Designing a nanobody against the UPF0225 protein NCTC13184_06158

The surface this nanobody covers on NCTC13184_06158, a UPF0225 protein from Actinomycetes, includes a loop carrying charged and aliphatic side chains and a patch of helix and strand rich in aromatic rings. Every structure and outcome here is a computer prediction, with nothing measured in a laboratory.

Target sequence: MADTFPERPDDTDRCPCGSGDEFGQCCGPRLDGTRPAPTAEALMRSRYTAFAVGDRDYLLRTWHPRTRPRRLVLDPAQRWISLQVFGTEAGGLFDDTGVVEFRATYRYDGRRGVLSECSRFARVDGRWVYVDGDIES

Starting nanobody: EVQLVESGGGVVQPGRSLRLSCAASGFTISNSLISWVRQAPGKGLEWIGDIAKEDDTDYNPSLKSLVTISRDDSTNTLYLQMNSLRAEDTAIYYCAKQGLGFNLGMALWGKGTLVTVSS

Predicted complex (target, then binder):
Amino acid sequence: MADTFPERPDDTDRCPCGSGDEFGQCCGPRLDGTRPAPTAEALMRSRYTAFAVGDRDYLLRTWHPRTRPRRLVLDPAQRWISLQVFGTEAGGLFDDTGVVEFRATYRYDGRRGVLSECSRFARVDGRWVYVDGDIES
Amino acid sequence: EVQLVESGGGVVQPGRSLRLSCAASGFTISNSLISWVRQAPGKGLEWIGDIAKEDDTDYNPSLKSLVTISRDDSTNTLYLQMNSLRAEDTAIYYCAKQGLGFNLGMALWGKGTLVTVSS
Repeated sequence: MADTFPERPDDTDRCPCGSGDEFGQCCGPRLDGTRPAPTAEALMRSRYTAFAVGDRDYLLRTWHPRTRPRRLVLDPAQRWISLQVFGTEAGGLFDDTGVVEFRATYRYDGRRGVLSECSRFARVDGRWVYVDGDIES
Repeated sequence: EVQLVESGGGVVQPGRSLRLSCAASGFTISNSLISWVRQAPGKGLEWIGDIAKEDDTDYNPSLKSLVTISRDDSTNTLYLQMNSLRAEDTAIYYCAKQGLGFNLGMALWGKGTLVTVSS
């Protein structure tokens, strides 16, 4: 059973979020704070990557203060495999709110799981943050 | 097959102590955030506390002096020790696992165990 997260990607590795870009040109700068996510989709992809590599601090600081959990525990036994974004509503460079619909697959204790979510995002002090979402079967 | 089952509830006199159990199956309790939550008759859910990796516990400040959460990894079981019970502690007690979704949704709840504090 996994008790540690995967190694953080090198900047030249394919980004875990499935964008097709290299990590250093995609989620890497989001996670390290040098280039915050410019759109709701970019934020959602960066948060997927954060879940995958176990970056709890990034998840908490990109969570809307009103919906942020009291505690967050990331379980390395939940191994994220892939992310597919189906669509967005607003969430662009000049928007203040956005919605991203996605499906993510993972393995948990050797078994496949699927997370489908319609996630809502907003800007707080000029930065995109995750608000909440509806999980679909 | 992922499941939480609470037990140990019943009728108890004021001032006494009671230990509740939460047995987990289908996942490893030591890698999870598990909470105790209660609901008194006619009231909303009240968070009691939780336990994370390496026995890292956190408690509702109003209950901290009266409750203790512990875990036995060998039996995959969580415990809630309650002391100096009062009538207002009458409630259904649940354990709940943090969800696997990005909003921590898909939480797993037990069915609850009833505690009645009564003379």

Residues are numbered sequentially along each chain, not by an antibody scheme. Each design alters the current lead, the best design so far, within its binding loops, CDR1, CDR2 and CDR3.

The first design combines Ser32→Ala in CDR1 with Lys53→Asp in CDR2. Ser32 only grazes target Asp75, while Lys53 rests on target Val73 and hydrogen-bonds to the backbone of Leu74. The bottom line on the pair is improved predicted binding, and both changes are kept. Asp53 stays against Val73 and forms a salt bridge with target Arg56, Ala32 just brushes Val73, and binder Asn31 now meets target Asp75 and Pro76. An acid may suit the neighborhood of Arg56 better than a lysine, but neither change is tested alone.

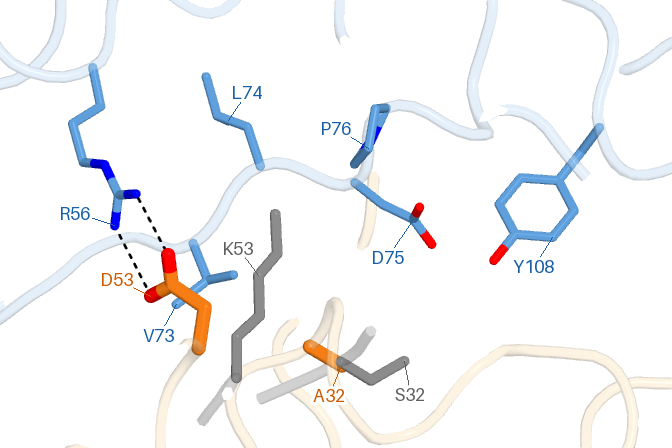
Ser32→Ala and Lys53→Asp near target Arg56, Val73 and Asp75, with old side chains gray, new ones orange and target residues blue. Each close-up shows one of several predicted models, with close polar atoms joined by dashes; the description keeps to bonds found in a majority of the models.

Next comes Phe102→Leu in CDR3, where the binder's ring sits among target Tyr48, Phe51, Trp80, Leu115 and the target's own Phe102. In predicted binding, this variant falls far below the current lead. Leucine reaches the same residues, though neighboring binder Asn103 loses its hydrogen bond to the backbone of target Gly133. A smaller, branched side chain probably fills this aromatic pocket less well than a flat ring.

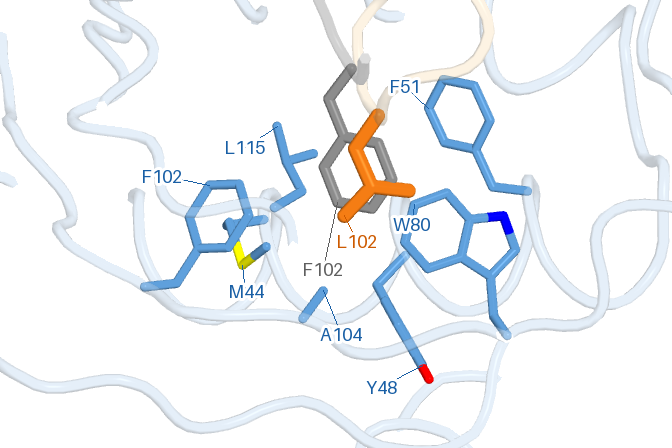
Binder Phe102→Leu among target Tyr48, Phe51, Trp80, Phe102 and Leu115.

In CDR2, Asp53→Asn is paired with Thr57→Trp. Asp53 contacts target Arg56 and Val73, and Thr57 scarcely reaches Arg71. The resulting nanobody is predicted to be a much looser binder than the current lead. It cannot be placed reliably on the target, so its contacts are unknown. Lost charge, added bulk or both could be responsible.

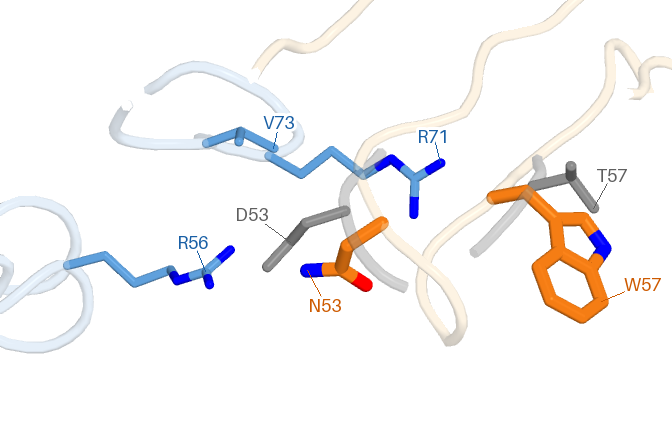
Asp53→Asn and Thr57→Trp, laid onto the current lead's pose, beside target Arg56, Arg71 and Val73.

Leu104→Gly removes a CDR3 side chain that lies against target Trp63, Pro69 and Leu72. The modeled complex suggests that this tightens binding, and the variant becomes the current lead. Glycine hardly touches Trp63 and Pro69, and binder Met106 leaves target Ile135, but binder Leu100 recovers a backbone hydrogen bond to target Gln78 that was lost in the first design. Glycine's small size and flexibility may let the loop settle better, outweighing the lost packing.

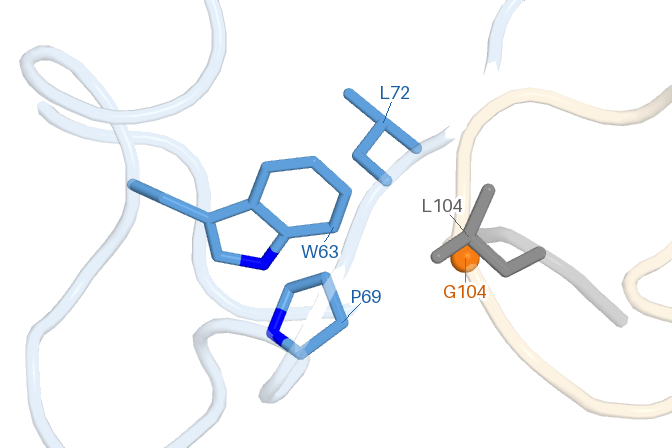
Leu104→Gly beside target Trp63, Pro69 and Leu72.

Asp58→Gly changes a CDR2 residue that forms a salt bridge with target Arg70. The upshot is poorer predicted binding, so Asp58 stays. Glycine makes only glancing contact with Arg70 and Arg71, and CDR1 also loses contacts with target Asp75 and Tyr108. The simplest reading is that this positive stretch of the target favors an acid opposite it.

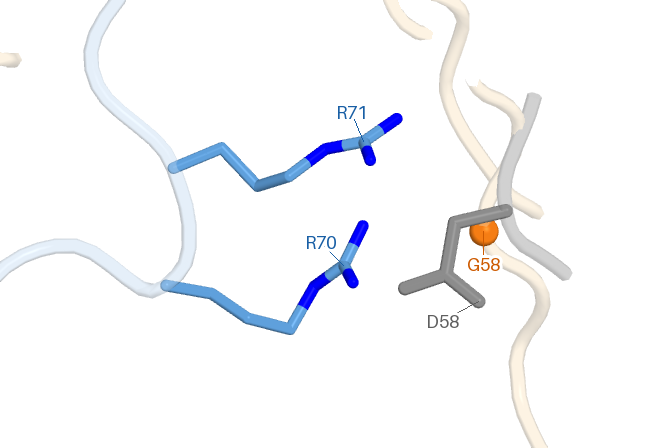
Asp58→Gly opposite target Arg70 and Arg71.

Another design joins Asn31→Ser in CDR1 with Gln98→Thr in CDR3. Asn31 hydrogen-bonds to target Asp75, while Gln98 hydrogen-bonds to the backbone of target Arg71 and Val73 and lies against Leu72. The variant's computed binding trails the current lead by a wide margin. No dependable bound arrangement emerges. Both replacements are shorter and may fail to reach their partners, but their effects cannot be separated here.

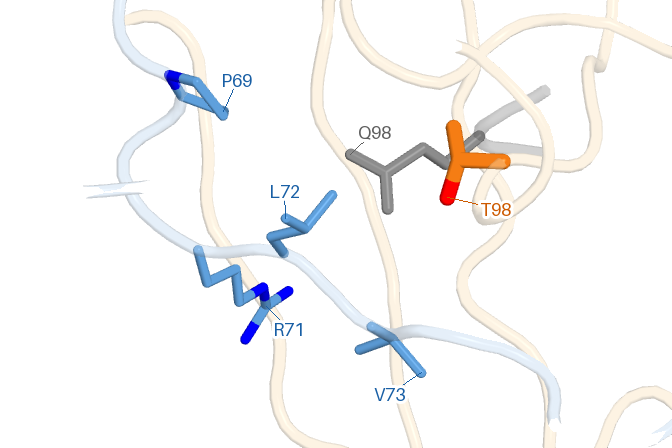
Gln98→Thr near target Pro69, Arg71, Leu72 and Val73.

Asn31→Asp alone alters the amide that hydrogen-bonds to target Asp75. The result is expected to be a looser binder than the current lead. Asp31 loses that contact and only skims target Val73, and the salt bridge from binder Asp50 to target Arg70 also disappears. Since asparagine and aspartate are nearly the same shape, repulsion from Asp75 is the likely cause.

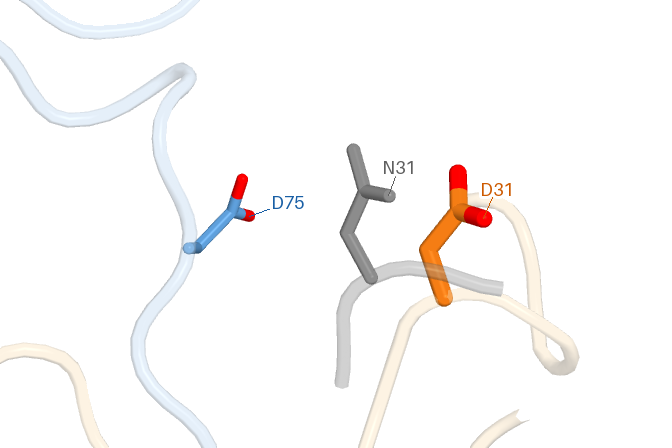
Asn31→Asp beside target Asp75.

Leu100→Phe changes a CDR3 residue that rests on target Gln78 and Tyr106 and makes a backbone hydrogen bond to Gln78. Modeling suggests tighter binding than the current lead, and the change is carried forward. Phe100 keeps those contacts and also reaches target Tyr108, which gains a backbone hydrogen bond with binder Thr28. The broader ring plausibly fits the two tyrosines better.

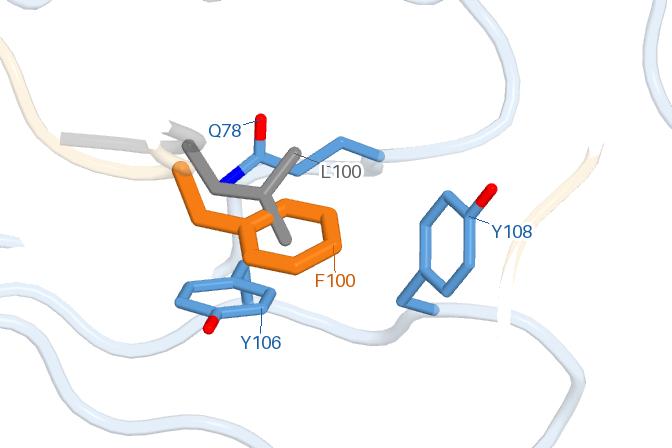
Leu100→Phe with target Gln78, Tyr106 and Tyr108.

Gln98→Asn shortens by one carbon the side chain that touches target Leu72 and bonds to the backbone of Arg71 and Val73. The bottom line is much poorer predicted binding, and Gln98 is retained. Asn98 barely reaches Val73, and the bond between binder Thr28 and target Tyr108 is lost. With the amide preserved, reach seems to be what matters, which could also explain the earlier design containing Thr98.

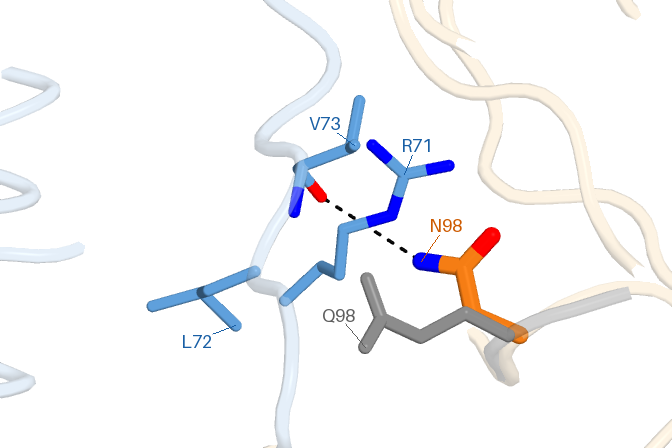
Gln98→Asn alongside target Arg71, Leu72 and Val73.

Asp58→Ser and Gly104→Arg come together. Asp58 pairs with target Arg70, while Gly104 lightly touches Trp63 and Pro69. In the prediction, this variant greatly underperforms the current lead. Ser58 loses the salt bridge, although Arg104 lies against target Phe51, Trp63 and Leu72 and hydrogen-bonds to the backbone of Val73. Added contacts evidently need not make a better design. Earlier results suggest that both losing the acid at 58 and restoring bulk at 104 could hurt, but their shares are unknown.

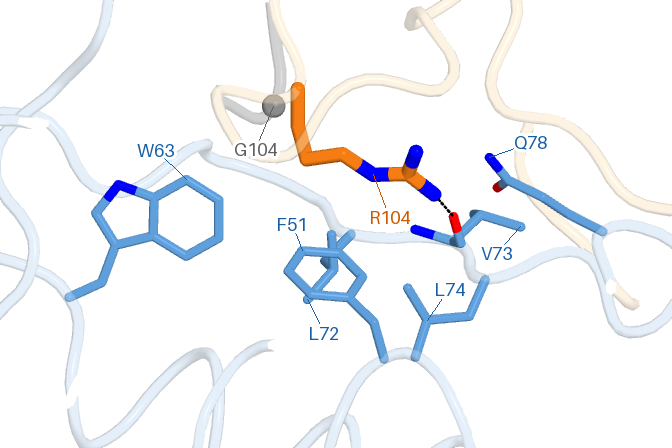
Gly104→Arg among target Phe51, Trp63, Leu72 and Val73.

Ala107→Asp puts a charge at a CDR3 position with no stable target contact. The resulting nanobody is predicted to bind about as tightly as the current lead, which stays in place. Aspartate finds no lasting partner either, probably because it lies too far from the target.

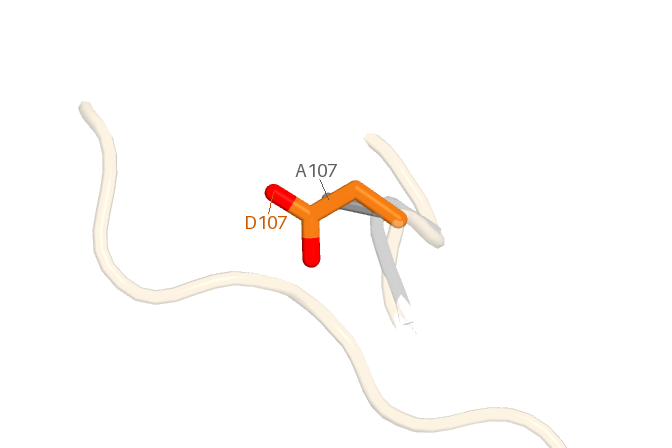
Ala107→Asp, with no target residue close enough to draw.

Next door, Met106→Leu replaces a side chain that no longer holds a steady contact with the target. The modeled complex suggests essentially unchanged binding, and methionine is kept. Leucine likewise stays clear, so the interface presumably has little way to tell the two apart.

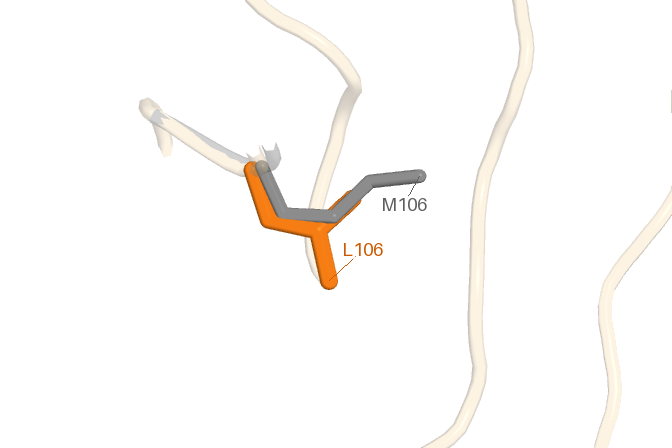
Met106→Leu, with no target residue near enough to show.

Phe102→Gln places a polar amide where the binder's ring meets target Tyr48, Phe51, Trp80, Phe102 and Leu115. The verdict is far poorer predicted binding than the current lead. Of those partners glutamine keeps only Phe51, and binder Phe100 loses its backbone hydrogen bond to target Gln78. Together with the leucine result, this suggests that the pocket needs both a nonpolar surface and the size and shape of a ring.

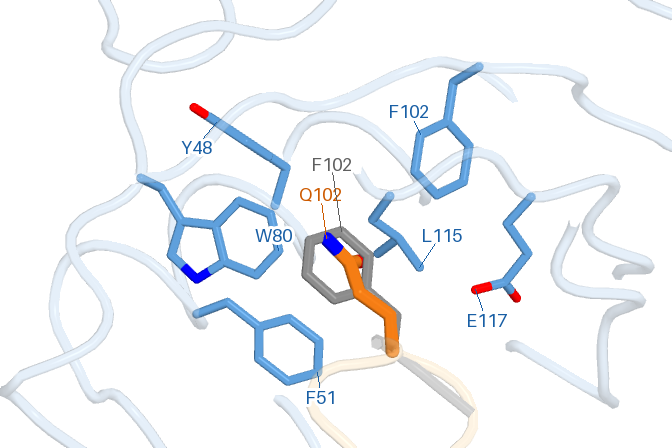
Binder Phe102→Gln among target Tyr48, Phe51, Trp80, Phe102 and Leu115.

Asn31→Lys offers a positive charge in place of the amide bonded to target Asp75. This variant's predicted binding parallels the current lead, and it is not adopted. Lysine rests against Asp75 without a hydrogen bond or salt bridge. The original hydrogen bond thus appears dispensable, and a nearby opposite charge brings no automatic gain.

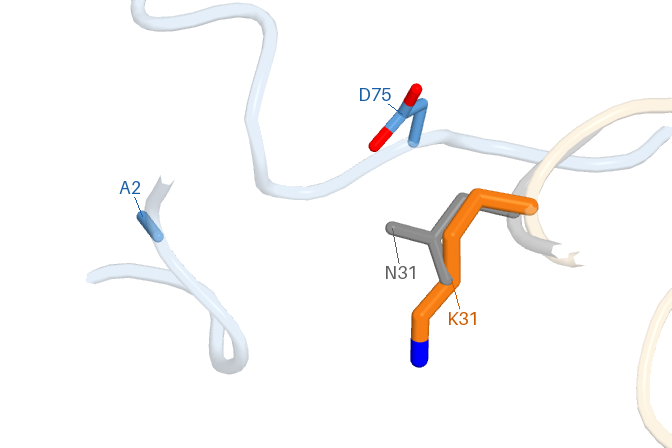
Asn31→Lys near target Ala2 and Asp75.

In CDR1, Thr28→Ile accompanies Asn31→Gln. Thr28 makes a backbone hydrogen bond with target Tyr108, and Asn31 bonds to Asp75. The pair yields a binder computed to be about as tight as the current lead, so neither change is kept. Ile28 instead touches target Met1, while Gln31 keeps the Asp75 bond, adds one to the backbone of target Ala2 and meets Asp3 and Pro76. Contacts with a possibly mobile chain end may be worth little, or the two changes may offset each other.

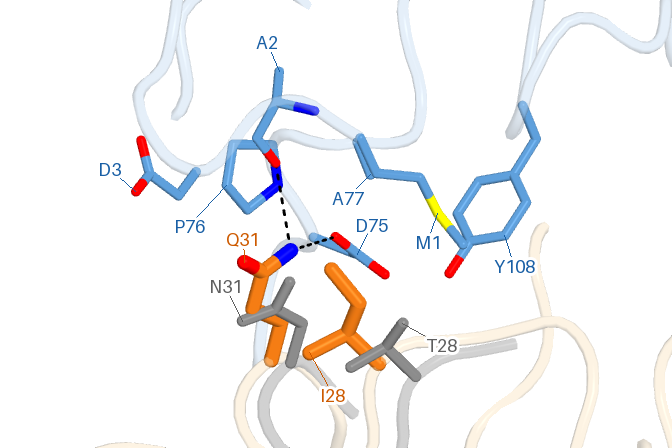
Thr28→Ile and Asn31→Gln near target Met1, Ala2, Asp3, Asp75 and Tyr108.

The best design overall carries Ser32→Ala, Lys53→Asp, Leu100→Phe and Leu104→Gly. It is predicted to bind far better than the starting nanobody, and its interface is modeled with confidence.

Final nanobody: EVQLVESGGGVVQPGRSLRLSCAASGFTISNALISWVRQAPGKGLEWIGDIADEDDTDYNPSLKSLVTISRDDSTNTLYLQMNSLRAEDTAIYYCAKQGFGFNGGMALWGKGTLVTVSS

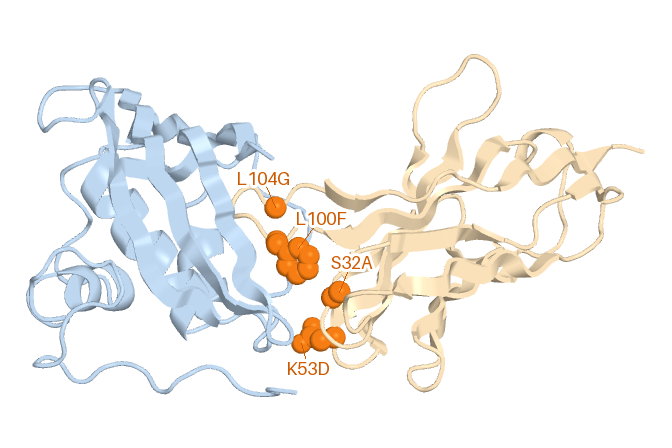
The final complex, with the target pale blue, the binder pale orange and side chains that differ from the start as orange spheres.

Against this target, the predictions favor two aromatic anchors in CDR3: Phe102 in the pocket lined by target Tyr48, Phe51 and Trp80, and Phe100 against target Tyr106 and Tyr108. They also favor Gln98, long enough to reach the backbone of the target loop, and glycine at 104. Binder Asn103 contacts target Tyr130, Gly133 and Ile135, but is never varied. Acids at binder positions 50, 56 and 58 face target Arg70 and Arg71, though only Asp58 is tested. Ala32 and Asp53 are favored as a pair, even though the salt bridge to target Arg56 is absent from the final model.

The changes to avoid for predicted binding are replacing the ring at binder position 102 with leucine or glutamine, shortening Gln98, removing the acid at 58, and putting an acid at 31 opposite target Asp75. Position 31 accepts asparagine, lysine or, alongside Ile28, glutamine, and the changes tried at 106 and 107 make little predicted difference.